Stepwise design of an antibody against an OmpA-like domain

The target was an OmpA-like domain-containing protein from Gammaproteobacteria: MGEYVLTPDADHQLDEIASTLVDEINNGAKSIIISGHTDIQSFVGVPPAESNQRNWELSQKRATSVAKALSKRGIPITRMITTGYGYSQPVAYGHSEVAWAKNRRVEIEVE

The starting antibody Fv, with heavy chain (HC) and light chain (LC) each numbered sequentially, was: VH: EVQLVESGGGLMRPGGSLKLSCAASGFRVGVREMSWVRQTPEKRLEWVAYIGVFPNNKYYADTEKGRFTISRDNAKNTLYLQLSSLKIEDTAMYYCVRRKTKTRGMYYWGQGTSVTVSS VL: DIKMTQSPSSMYASLGERVTFTCKASQDVNNYLSWFQQRPGKSPKTLIYRASNLVDGVPSRFSGSGSGQDYSLTISSLEYEDMGVYFCLQSQYGPPTFGGGTKLELK

Predicted starting complex, target first:
Amino acid sequence: MGEYVLTPDADHQLDEIASTLVDEINNGAKSIIISGHTDIQSFVGVPPAESNQRNWELSQKRATSVAKALSKRGIPITRMITTGYGYSQPVAYGHSEVAWAKNRRVEIEVE
Amino acid sequence: EVQLVESGGGLMRPGGSLKLSCAASGFRVGVREMSWVRQTPEKRLEWVAYIGVFPNNKYYADTEKGRFTISRDNAKNTLYLQLSSLKIEDTAMYYCVRRKTKTRGMYYWGQGTSVTVSS
Amino acid sequence: DIKMTQSPSSMYASLGERVTFTCKASQDVNNYLSWFQQRPGKSPKTLIYRASNLVDGVPSRFSGSGSGQDYSLTISSLEYEDMGVYFCLQSQYGPPTFGGGTKLELK
């Protein structure tokens, strides 16, 4: 849930993504943007501003973990940009585990 | 240039099945967020299905949950929508859609393929 | 899902007239509000993104405004080519959701 270490299921998906990303780079793509996100759950006993910072840090670690995994699969580090958004860019609203699971994500964009 | 060409629509009876295709060019579908959007005869636009860059990241409209399946074939560079258990309410023009920029809310749209479900 | 309410549902206007369409979201969409034009028989085309940013190549007579839950699209001086249906779309939350559309017809 708050993990930034890749799971085996993510490794399988990254194998498929990486082969396609190599094609995109070879066809002139300039950069690969890797964006990390968290849900809105606050850390217990922490003021809102500190909770924002910790979620931002977790989201950055998620993005960096994906970048490292892609680098091992042949994607040049110089072509990857990592960004953490904490919980500022939700894709699902509400206070449910279904919504939070959707927001705990890494997104990849090719330019 | 980015192009999206839908096909596979037709006239169907309720309960039938149909597989729509979207042939893409100018980019690889395997590393893009892709969606299907439909427009009813009343001109309402509805987001039907989504697939993210991570292939397990899929979403469906509540009204279509369990009946439709989004998928893609990276080798053919083609997005699919499998429609099952068709209802009259599924009558619509179906568009293949790709997000255009880093900024949300800008999209490339295909020309659409028409699905008509009638008794 | 975020409900988008557009008004009016249809409108007749004369060439040169200033027209305004409105769009209300069921909750704050943080200016992730786009406006689309659909001419008869054509796919939708983006005019405005992020509430107020004009897409390159779109005539300057189009403008967008608003924030929070309330947004507007204005055509400062209506031209013949502006006939069609106009939709708003929120893209803050998934799934993106459209308003019901406003049909603009020439008087």

All structures and binding outcomes here were predicted, not measured.

The first step swapped HC glutamate 33 to tryptophan and HC arginine 99 to isoleucine, which kept predicted binding about steady. Trp33 removed a like charge near target Glu107 and settled against that strand, but Ile99 gave up a salt bridge to target Glu109. Gain and loss may have cancelled. The starting design remained the parent, the best design so far and the base for the next step.

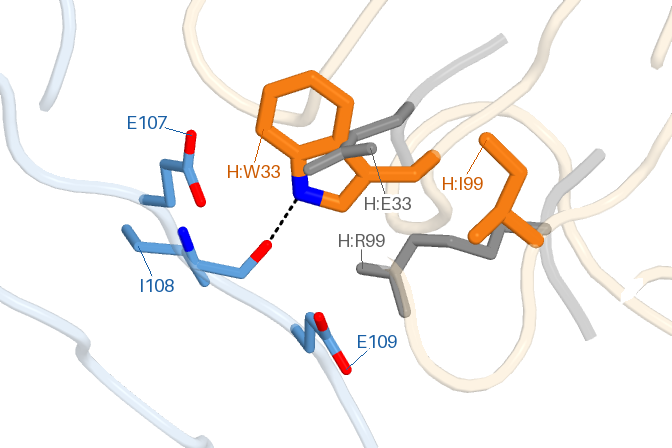
HC glutamate 33 to tryptophan and arginine 99 to isoleucine near target Glu107, Ile108 and Glu109, with old side chains gray, new ones orange and target residues blue. In every panel, a dashed line is a polar contact in that particular model; the description keeps to bonds found in a majority of the models.

For the variant with HC arginine 28 to serine and HC proline 55 to glycine, predicted affinity declined. Ser28 hydrogen-bonded to Glu24 on the target's helix but no longer reached Thr20. Gly55 traded packing on target Gln13 for a backbone hydrogen bond, and HC Asn56 lost its hold on Gln13. Glycine may have loosened the loop, though neither swap was tested alone.

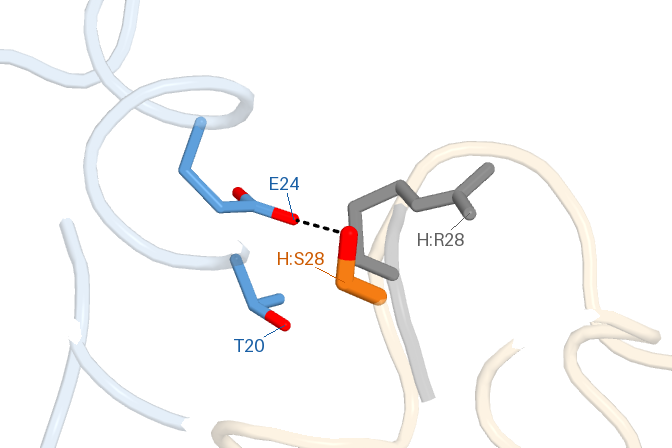
HC arginine 28 to serine, beside target Thr20 and Glu24.

Introduced into the parent, HC glycine 30 to leucine and HC lysine 102 to arginine produced no net change in modelled binding. Leu30 leaned on target Glu16 and Thr20, while Arg102 preserved the lysine's bonds to target Glu109 and Glu111 and reached Ile33. Lost contacts with target Gln13 may have offset these additions, and neither swap was kept.

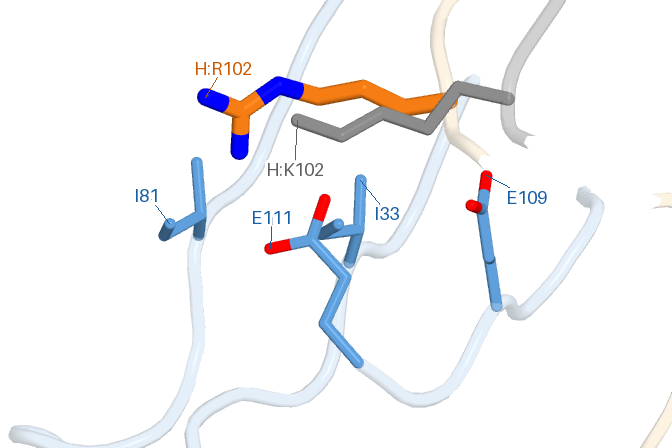
HC lysine 102 to arginine, with target Ile33, Glu109 and Glu111.

According to the structural model, LC tyrosine 93 to phenylalanine decreased binding. The tyrosine had lain along the target loop from Pro90 to Tyr93. Without its hydroxyl, the ring lost contact with Val91 and Ala92, suggesting a looser fit in this parent.

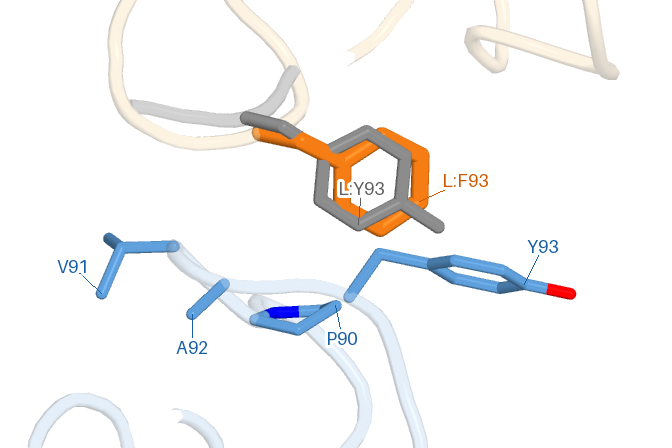
LC tyrosine 93 to phenylalanine, by target Pro90, Val91, Ala92 and Tyr93.

Next, HC valine 31 to leucine lowered predicted binding sharply. Val31, in the first HC binding loop, had nestled among target Thr20, Leu21, Glu24 and Val110, where helix meets strand. With leucine, the antibody could not be placed reliably, so the space probably suited only a compact side chain.

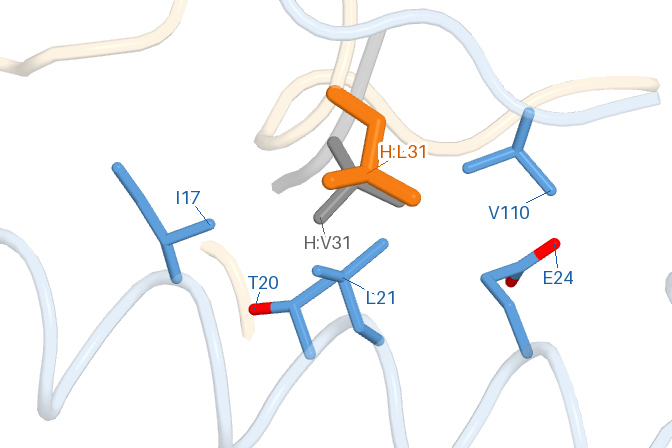
HC valine 31 to leucine, among target Thr20, Leu21, Glu24 and Val110.

With HC phenylalanine 54 to leucine, LC glutamine 92 to asparagine and LC tyrosine 93 to phenylalanine, computed affinity improved. Leu54, in the second HC loop, still touched target Gln13, Val106 and Ile108 but let go of Leu14 and Ile17. Nearby, HC Asn57 gained a hydrogen bond to the target's Val106 backbone, and HC Tyr59 met target Val91. Asn92 only grazed the target, as the glutamine had, and Phe93 rested on target Pro90. Since Phe93 alone had hurt, its partners probably supplied the gain. All three swaps entered the new parent.

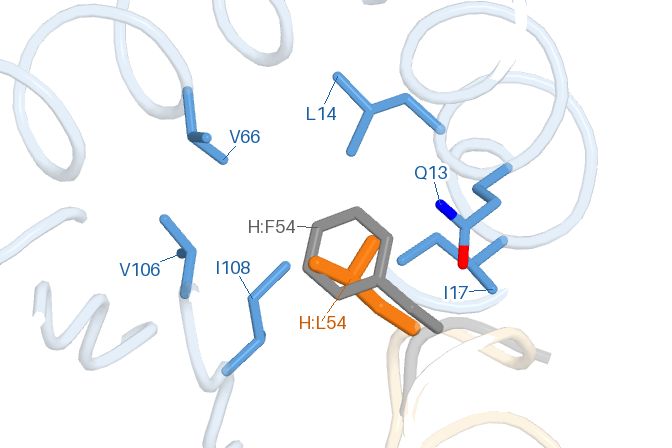
HC phenylalanine 54 to leucine, among target Gln13, Leu14, Ile17, Val106 and Ile108.

In that parent, LC asparagine 92 to threonine produced a loss in predicted binding. Asn92 had brushed target Gln89 and Pro90, whereas threonine made no lasting contact. HC Lys102 also lost its backbone hydrogen bond to target Glu109, so the effect may have been indirect.

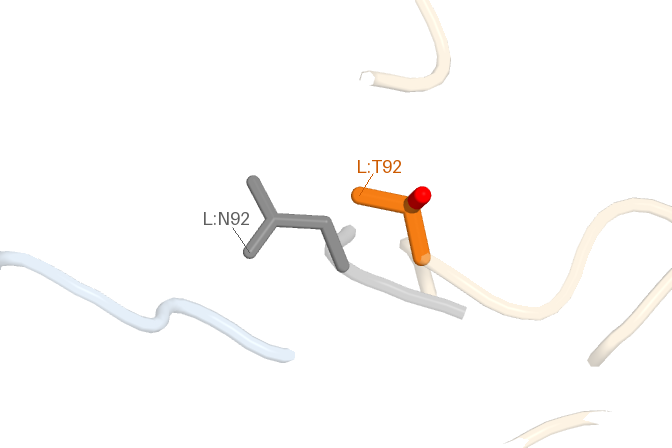
LC asparagine 92 to threonine, with no target residue close enough to draw.

According to the model, HC leucine 54 to isoleucine, HC asparagine 57 to aspartate and HC arginine 104 to asparagine together decreased binding greatly. No trustworthy complex emerged. Isoleucine branches closer to the backbone than leucine, and aspartate cannot donate a side-chain hydrogen bond as asparagine can. Either might have outweighed removing Arg104's like charge near target Arg105, but the causes could not be separated.

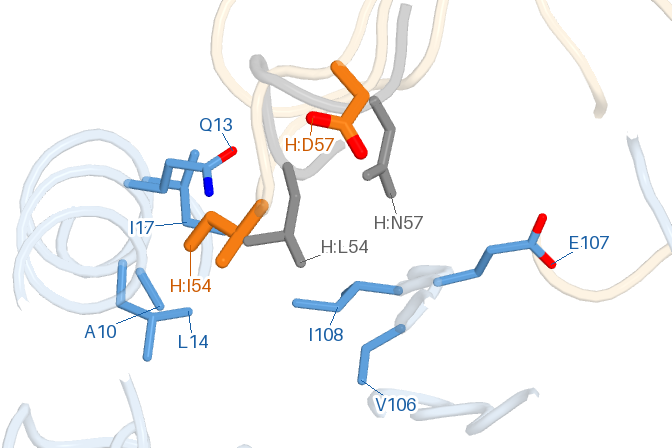
HC leucine 54 to isoleucine and asparagine 57 to aspartate, overlaid on the parent's pose near target Gln13, Val106 and Ile108.

On its own, HC leucine 54 to phenylalanine lowered predicted binding steeply. The ring touched more of the target, adding Leu14, Ile17 and Val66, yet HC Asn57 lost its bond to the Val106 backbone. The bulkier residue may have held the loop away from the strand. This swap isolated leucine's advantage and showed that more contact need not mean a better design.

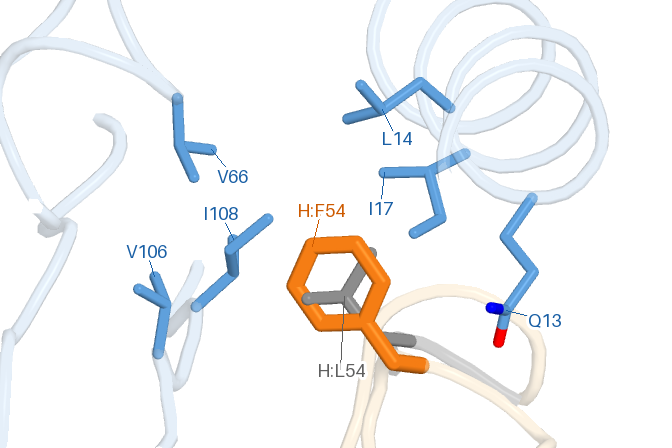
HC leucine 54 to phenylalanine, with target Leu14, Ile17, Val66, Val106 and Ile108.

For HC proline 55 to glycine combined with LC asparagine 92 to glutamine, modelled affinity fell a long way. Pro55 had rested on target Gln13, and the variant had no dependable pose. Both Gly55 designs had now lost ground, consistent with proline bracing the loop, although each carried another swap.

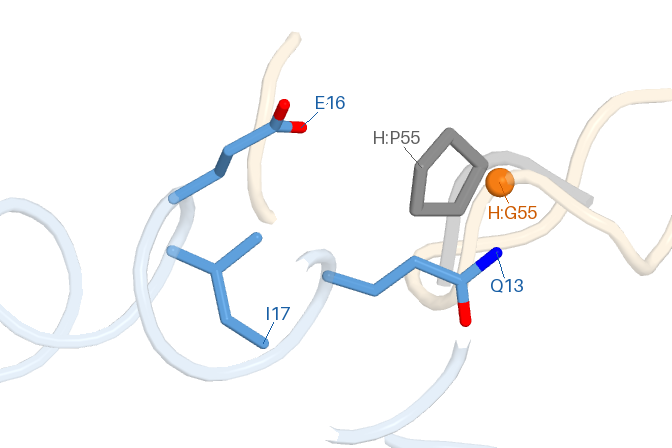
HC proline 55 to glycine, near target Gln13, Glu16 and Ile17.

Placed in the parent, LC asparagine 92 to tyrosine produced a loss in computed binding. Tyr92 hydrogen-bonded to the target's Ser88 backbone and other bonds appeared, while HC Thr101 came off target Glu109. These contacts did not readily explain the decline, and Asn92 stayed.

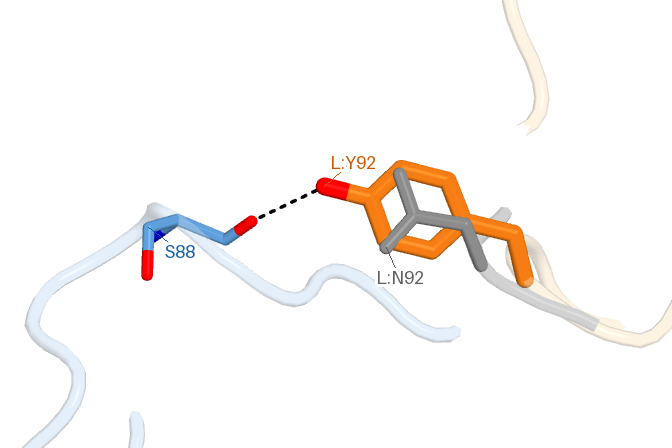
LC asparagine 92 to tyrosine, beside target Ser88.

In the model, HC arginine 28 to glutamine, HC leucine 54 to threonine and HC arginine 104 to histidine decreased binding heavily. Gln28 gained a hydrogen bond to target Glu24, but the small, polar Thr54 only skimmed the hydrophobic patch leucine had occupied. His104 made no stable contact, and HC Lys102 lost its salt bridge to target Glu111. Underfilling the patch was one plausible cause.

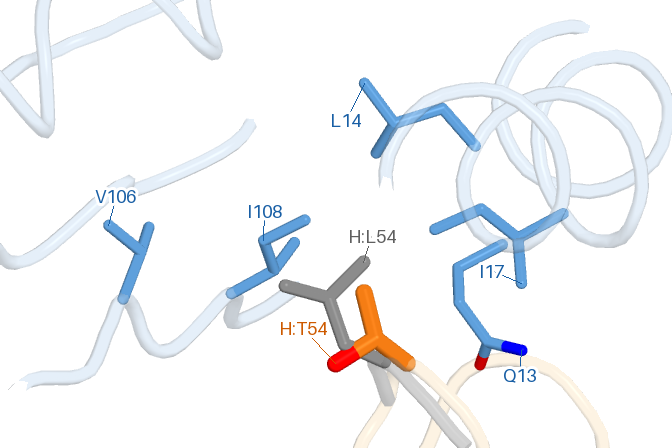
HC leucine 54 to threonine, facing target Gln13, Ile17, Val106 and Ile108.

Together, HC valine 53 to leucine, HC leucine 54 to tyrosine and LC glutamine 27 to isoleucine cut predicted binding severely. The complex could not be modelled with confidence. Two adjacent residues that had sat on target Ile108 grew at once, perhaps crowding it, and isoleucine could not replace Gln27's hydrogen bond to target Tyr93.

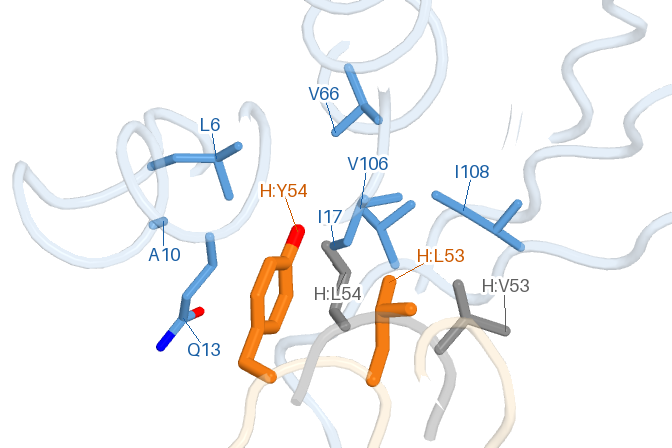
HC valine 53 to leucine and leucine 54 to tyrosine, near target Gln13, Ile17, Val106 and Ile108.

For the variant with HC arginine 28 to tyrosine and HC glycine 30 to glutamine, predicted affinity improved. Tyr28 covered target Glu24 as well as Thr20. Where glycine had offered almost nothing, Gln30 lay against target Ile17 and hydrogen-bonded to Thr20 and the Glu16 backbone, a good match for a partly polar helix face. The salt bridge from HC Arg99 to target Glu109 also returned. The pair was carried forward.

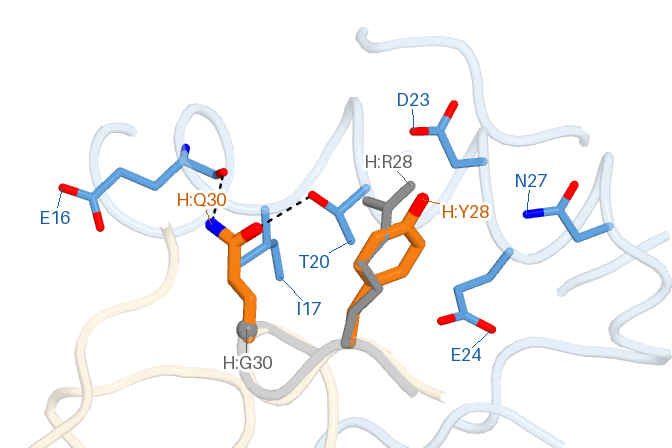
HC arginine 28 to tyrosine and glycine 30 to glutamine, along target Glu16, Ile17, Thr20 and Glu24.

Added to this parent, HC valine 31 to tyrosine produced a large loss in predicted binding. As with leucine, no credible pose was found, reinforcing the inference that the niche by target Leu21 and Val110 had little spare room.

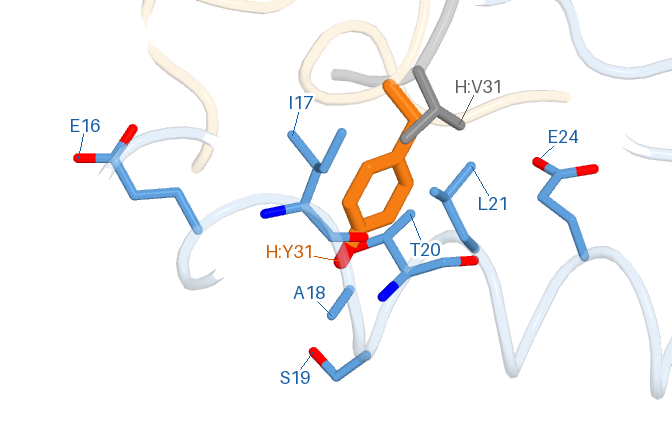
HC valine 31 to tyrosine, overlaid on the parent's pose near target Ile17, Thr20, Leu21 and Glu24.

According to the model, LC tyrosine 32 to arginine left binding essentially unaffected. Both residues sat at the fringe, just reaching target Gln89. HC Lys102 replaced HC Arg104 in a salt bridge to target Glu107, and LC Asn92 lost its hydrogen bonds to target Ser88 and Gln89. The parent was retained.

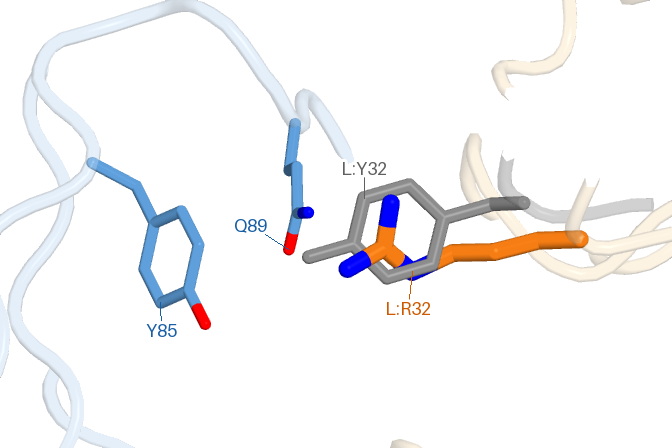
LC tyrosine 32 to arginine, near target Tyr85 and Gln89.

Then HC tyrosine 28 to serine raised predicted binding. Serine hardly reached target Thr20 and Glu24, where the ring had packed, so contacts did not explain the gain. The tyrosine was evidently dispensable, hinting that Gln30 had mattered more in their joint step. Ser28 joined the parent.

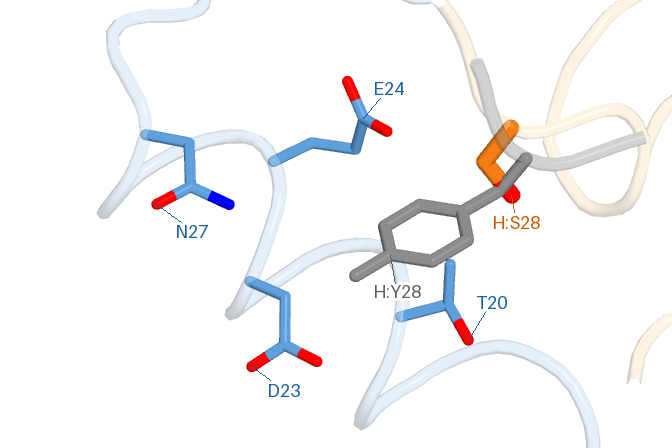
HC tyrosine 28 to serine, near target Thr20 and Glu24.

With HC serine 28 to arginine and HC leucine 54 to phenylalanine, computed affinity declined. Arg28 regained contact with target Thr20 and Phe54 with target Leu14, but the extra packing again did not pay, in line with the earlier phenylalanine result. Neither swap was kept.

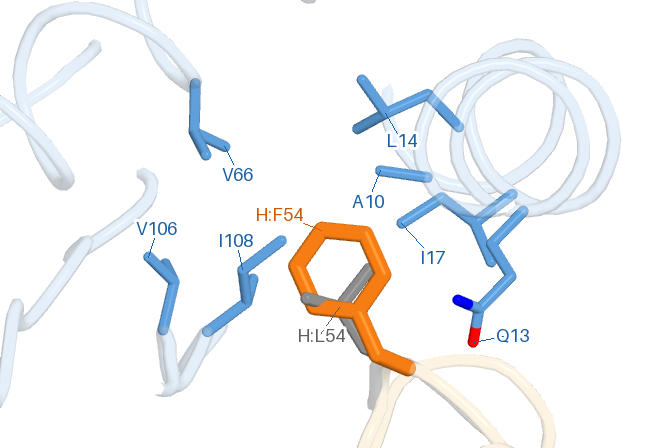
HC leucine 54 to phenylalanine, with target Gln13, Leu14, Val106 and Ile108.

The best design carried HC Ser28, Gln30 and Leu54 with LC Asn92 and Phe93. It had a confidently modelled interface and was predicted to bind far better than the start: VH: EVQLVESGGGLMRPGGSLKLSCAASGFSVQVREMSWVRQTPEKRLEWVAYIGVLPNNKYYADTEKGRFTISRDNAKNTLYLQLSSLKIEDTAMYYCVRRKTKTRGMYYWGQGTSVTVSS VL: DIKMTQSPSSMYASLGERVTFTCKASQDVNNYLSWFQQRPGKSPKTLIYRASNLVDGVPSRFSGSGSGQDYSLTISSLEYEDMGVYFCLQSNFGPPTFGGGTKLELK

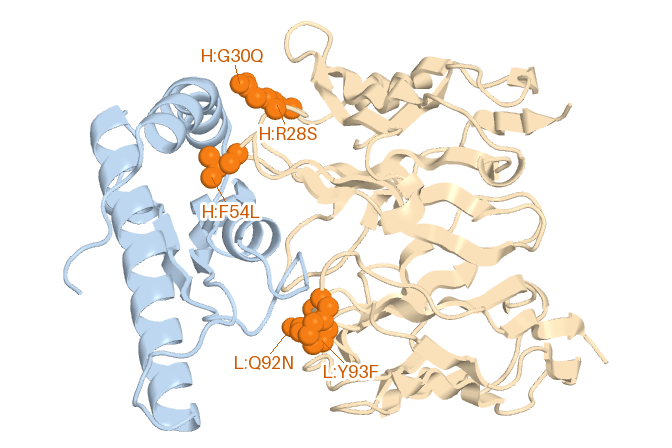
The whole final complex, with the target pale blue, the binder pale orange and side chains that differ from the start as orange spheres.

For this target, the predictions favored well-fitted aliphatic side chains between helix and strand: valine at HC 31 against target Leu21 and Val110, and leucine at HC 54 against target Val106 and Ile108, flanked by HC Val53 and Pro55. Around them, the best model used hydrogen-bonding amides, with HC Gln30 and Asn56 on the helix, HC Asn57 on the strand and LC Asn92 on the loop at target Ser88 and Gln89. LC Phe93 rested on target Pro90, though it showed no benefit alone. HC Arg32 and Arg99 paired with target Glu24 and Glu109, with HC Lys102 holding the strand through its backbone, and a small serine served well at HC 28.

The predictions argued against enlarging HC 31, putting an aromatic ring at HC 54 or replacing LC Asn92. Less certainly, since these swaps came with others, they disfavored threonine or isoleucine at HC 54 and glycine at HC 55. Overall, they favored fit over sheer amount of contact.